# Mutating a nanobody against a Pseudomonas Wbl-type protein

The target is a 4Fe-4S Wbl-type domain-containing protein from Pseudomonas.

Target sequence: MSVTYLPLEAWNKHWKLDGLRVRCRLCGSAQCFTDAVAFSHALGCKARSLKAQYPGRELTSILHQKIQSGLS

Starting nanobody: QLQLQESGPGLVKPSETLSLTCTVSGGSSSMSYYYYGWIRQPPGKGLEWIGHINYRGNPEYEPSLENRVTISVDTSKNQFSLKLSSVTAADTAVYYCARDTIDTDEFHRGQGTLVTVSS

All structures and outcomes here are computational predictions, not measurements.

## 1. T104D

The starting nanobody is the first parent sequence, the design to beat. Its CDR3 residue T104 grazes target H64. True or false: T104D would boost predicted affinity.

False; it stays about level, so the parent stands. Aspartate rests against H64, and binder W49 gains contact with target L63 and I67, without evident benefit.

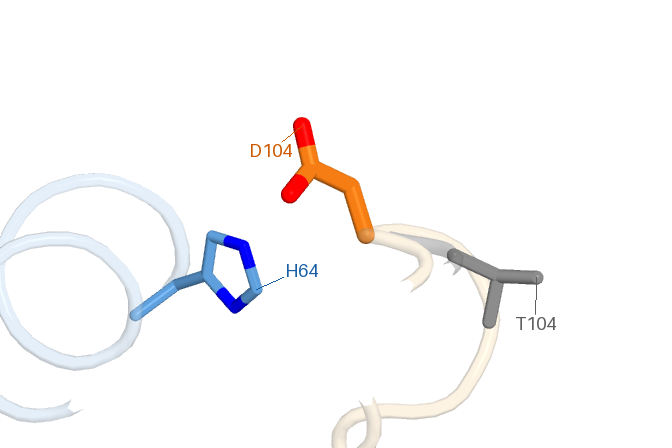
T104D beside target H64, with the old side chain gray, the new one orange and target residues blue. The close-ups each come from a single predicted structure, whose polar contacts are dashed; the text counts only contacts that most of the models share.

## 2. F107Q

In CDR3, F107 lies against the target's helical T60 and L63. Does F107Q help or hurt predicted binding?

It hurts badly, leaving no reliable model of the complex. Polar glutamine probably cannot replace the ring's hydrophobic packing.

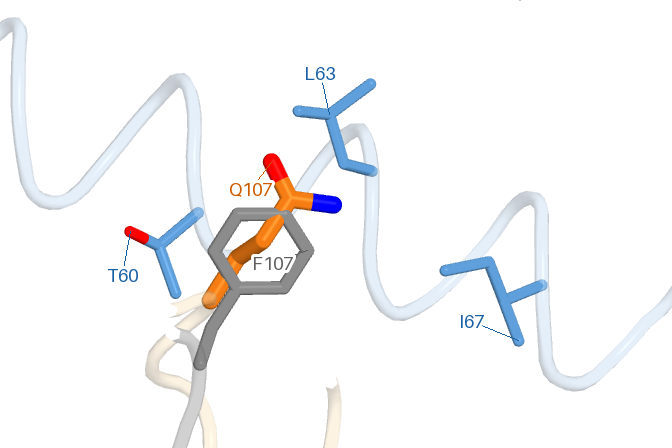
F107Q laid onto the parent's pose, with target T60, L63 and I67.

## 3. I102F

CDR3's I102 just brushes target Q68. I102F: keep or toss, binding-wise?

Either. Predicted binding barely moves, and isoleucine stays. Phenylalanine meets Q68 and hydrogen-bonds through its backbone to target H64, apparently adding little.

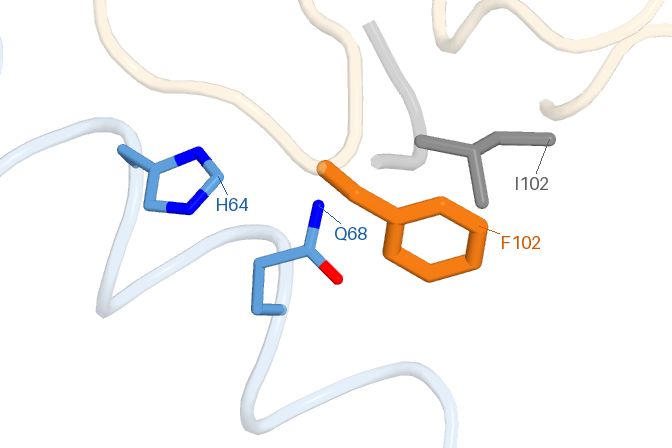
I102F with target H64 and Q68.

## 4. Y35D

Y35, in CDR1, presses on target I67. Would Y35D hurt the binder's modelled grip?

Yes, severely, and the binder can no longer be placed with confidence. A short, charged side chain likely suits this hydrophobic spot poorly.

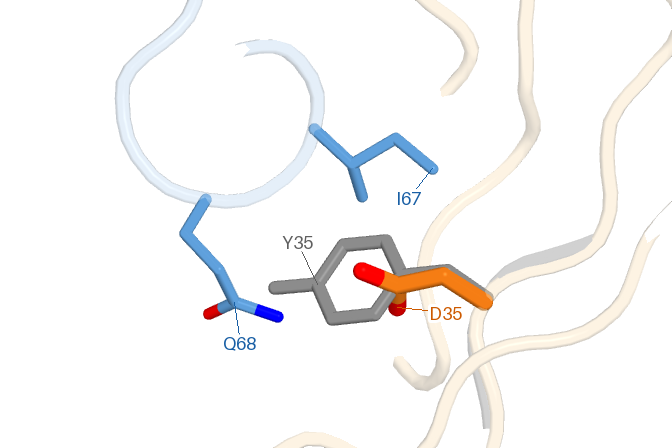
Y35D laid onto the parent's pose, with target I67 and Q68.

## 5. H52F

CDR2's H52 also touches target I67. True or false: H52F would raise computed affinity.

True, and H52F enters the parent sequence. Phenylalanine keeps the I67 contact, probably as a better nonpolar match. Binder E60 and T104 now reach target L71 and H64, respectively, while binder I39 leaves target L63.

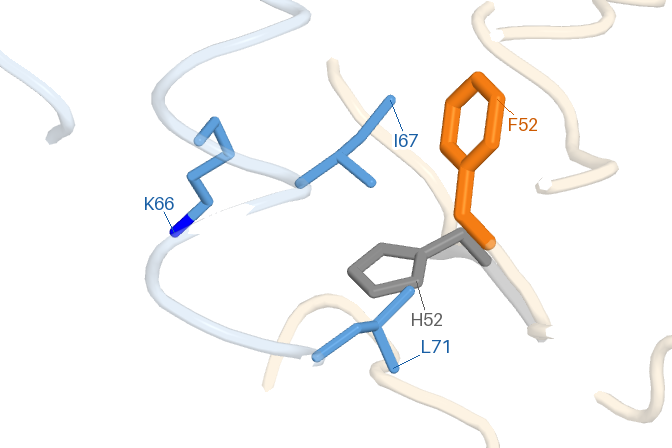
H52F with target K66, I67 and L71.

## 6. Y35L

Binder Y35 now contacts target I67 and L71. Does Y35L help or hurt?

It hurts predicted binding. Leucine reaches both residues, but binder E60 loses target L71 and binder T104 loses target H64. Hydrophobicity alone seems insufficient; tyrosine's size or shape may matter too.

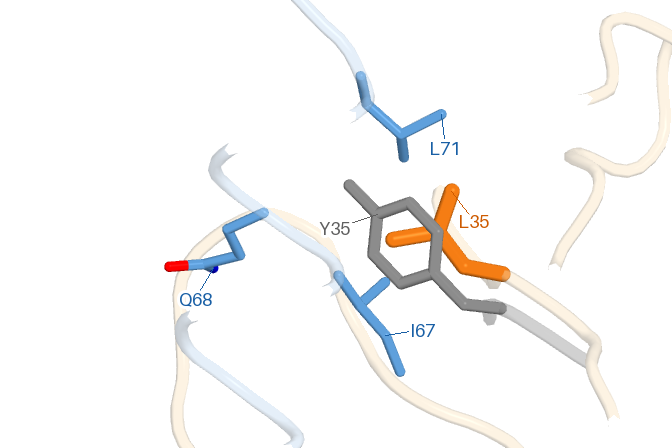
Y35L with target I67, Q68 and L71.

## 7. E60I

E60, in CDR2, sits against target G70 and L71. Keep or toss E60I?

Either, as modelled binding is much the same; glutamate remains. Isoleucine covers the same pair, while binder T104 loses target H64. Simply making this position nonpolar appears to gain nothing.

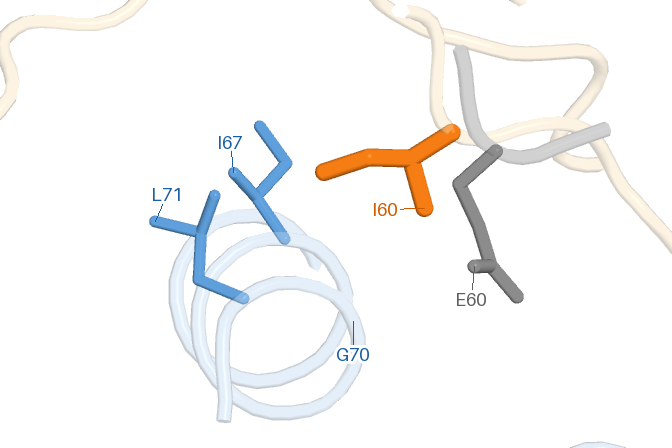
E60I with target I67, G70 and L71.

## 8. I102F

In the current parent sequence, I102's backbone hydrogen-bonds to target H64. Would I102F loosen the grip in this setting?

No, binding is expected to hold steady, and the parent is unchanged. Phenylalanine only skims target Q68, and the hydrogen bond disappears at no apparent cost.

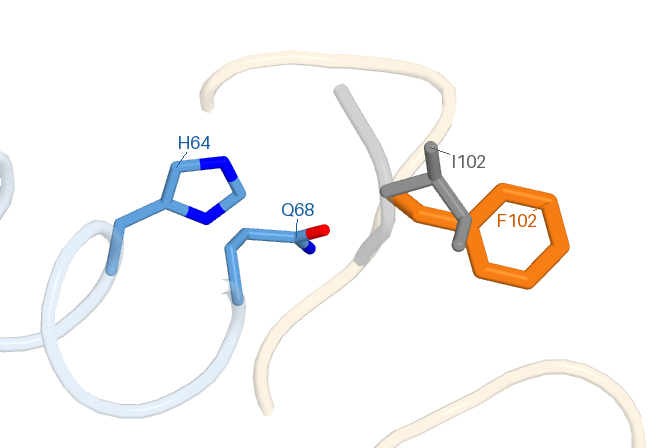
I102F beside target H64 and Q68.

## 9. T104N

Binder T104 leans on target H64. True or false: T104N would strengthen predicted binding.

False; it stays roughly level, so threonine is retained. Asparagine finds no lasting target contact, suggesting that this side chain contributes little.

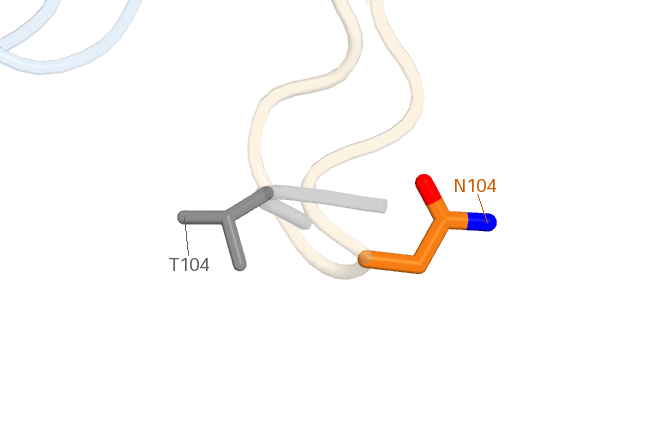
T104N, with the old binder laid onto the new pose and no target residue close enough to draw.

## 10. E60Y

Binder E60 still meets target G70 and L71, at the end of a helix. Does E60Y help or hurt?

It helps computed binding and joins H52F in the parent sequence. Tyrosine keeps both contacts and adds packing and a hydrogen bond with target K66, although binder T104 slips off target H64. The reach to K66 may contribute, but the contacts alone cannot establish that.

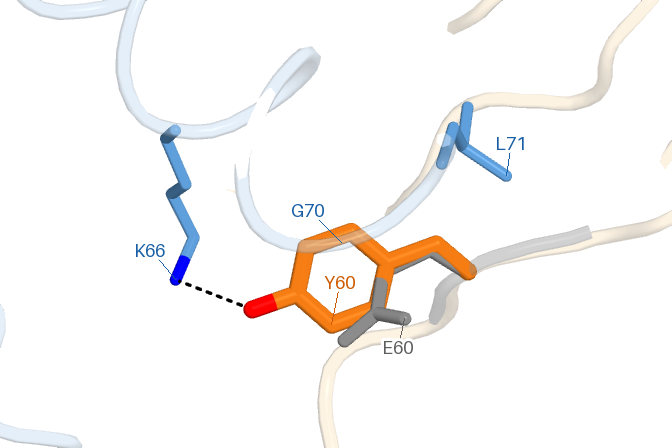
E60Y with target K66, G70 and L71.

## 11. F52S

Binder F52 rests on target I67. F52S: keep or toss?

Toss; predicted binding worsens sharply, and no dependable pose emerges. Serine is probably too small and polar to cover I67.

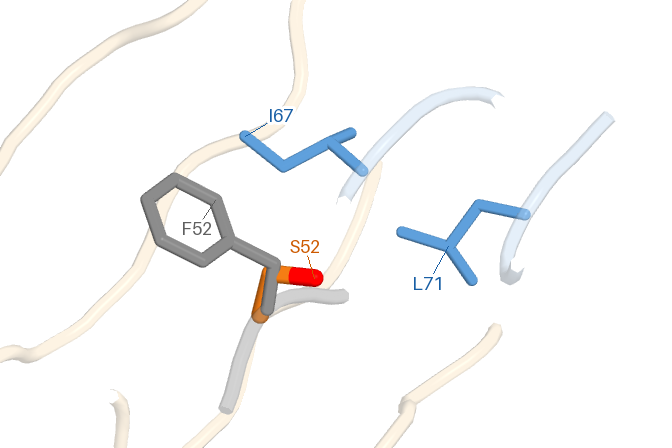
F52S laid onto the parent's pose, with target I67 and L71.

## 12. I102N

The backbone of binder I102 now hydrogen-bonds to target Q68. Would I102N weaken the binder's hold?

No, it is predicted to improve it, and the mutation is carried forward. Asparagine only grazes target H64 and Q68, while binder I39 regains target L63 and binder T104 regains H64. Its own contacts do not explain the improvement, which may be indirect.

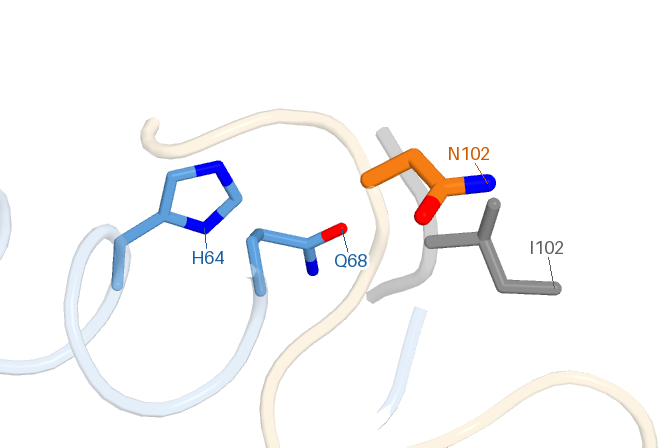
I102N with target H64 and Q68.

## 13. D100V

CDR3's D100 hydrogen-bonds to target H64 and touches target I67. True or false: D100V would boost affinity.

False; predicted affinity falls steeply. Valine touches both residues but cannot form that bond. Binder Y60 also loses its bond to target K66, among other losses, and new contacts from binder Y96 and F107 do not compensate. H64 seems to need a polar partner here.

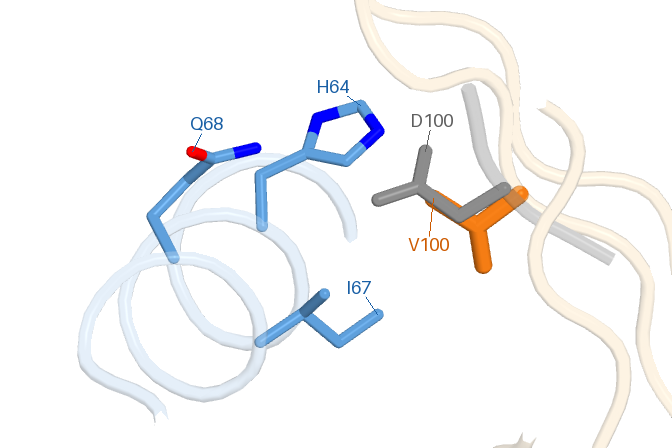
D100V with target H64, I67 and Q68.

## 14. Y60D

Binder Y60 hydrogen-bonds to target K66 and lies along K66, G70 and L71. Does Y60D help or hurt modelled binding?

Neither, so tyrosine stays. Aspartate keeps only L71, while binder N54 gains a hydrogen bond to that residue's backbone. This may offset the losses, and the K66 bond appears dispensable.

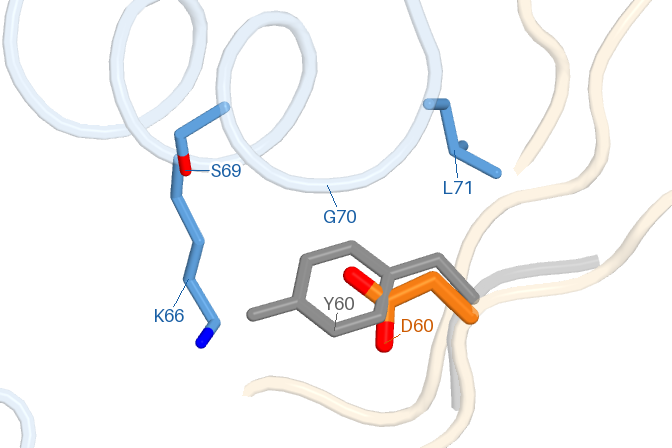
Y60D with target K66, S69, G70 and L71.

## 15. F52Q

The ring of binder F52 covers target I67. Is F52Q one to keep or toss?

Toss; computed binding is far worse, and the binder's placement becomes uncertain. Glutamine is longer than serine yet also fares badly, suggesting that a ring matters here.

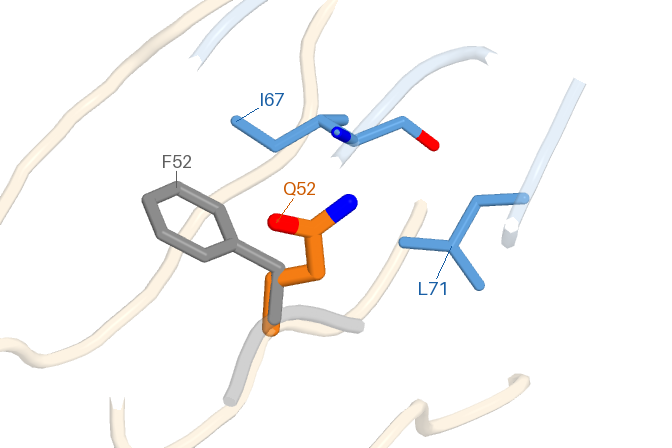
F52Q laid onto the parent's pose, with target I67 and L71.

## 16. N54W

N54, in CDR2, makes glancing contact with target L71. Would N54W hurt the predicted grip?

Yes, greatly, and no convincing complex is modelled. Tryptophan may be too bulky, though there are no contacts to confirm this.

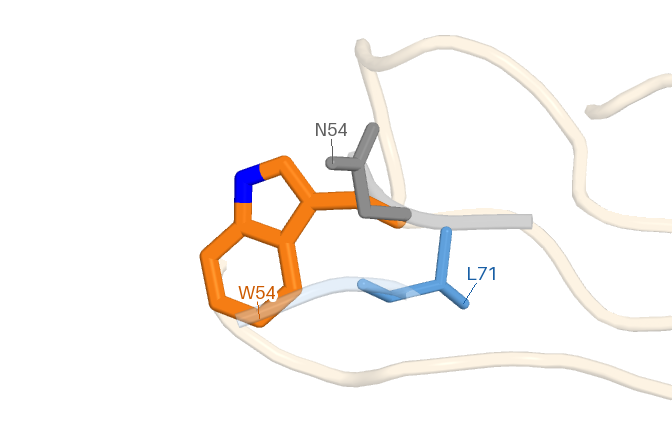
N54W laid onto the parent's pose, with target L71.

## What this target wants

The best design carries H52F/E60Y/I102N and is predicted to bind far better than the start.

Final sequence: QLQLQESGPGLVKPSETLSLTCTVSGGSSSMSYYYYGWIRQPPGKGLEWIGFINYRGNPYYEPSLENRVTISVDTSKNQFSLKLSSVTAADTAVYYCARDTNDTDEFHRGQGTLVTVSS

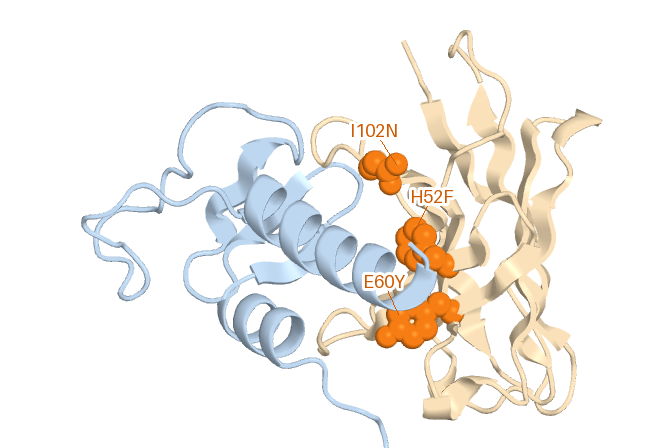
The final complex, with the target pale blue, the binder pale orange and the H52F/E60Y/I102N side chains as orange spheres.

The predictions favor aromatic side chains along the target's helical face: binder Y35 against I67 and L71, binder F52 against I67, and binder F107 against T60 and L63. Beside them, they favor a hydrogen-bonding partner for target H64, supplied by binder D100. Framework residues, including Q41, L47, W49 and R109, also line the interface, but their preferences are untested.

Other binder positions are more forgiving. Tyrosine and aspartate do comparably at 60, asparagine improves on isoleucine at 102, and 104 tolerates aspartate or asparagine.

The predictions argue against replacing the binder's rings at 35, 52 or 107 with nonaromatic polar residues, and against leucine at 35, valine at 100 and tryptophan at 54.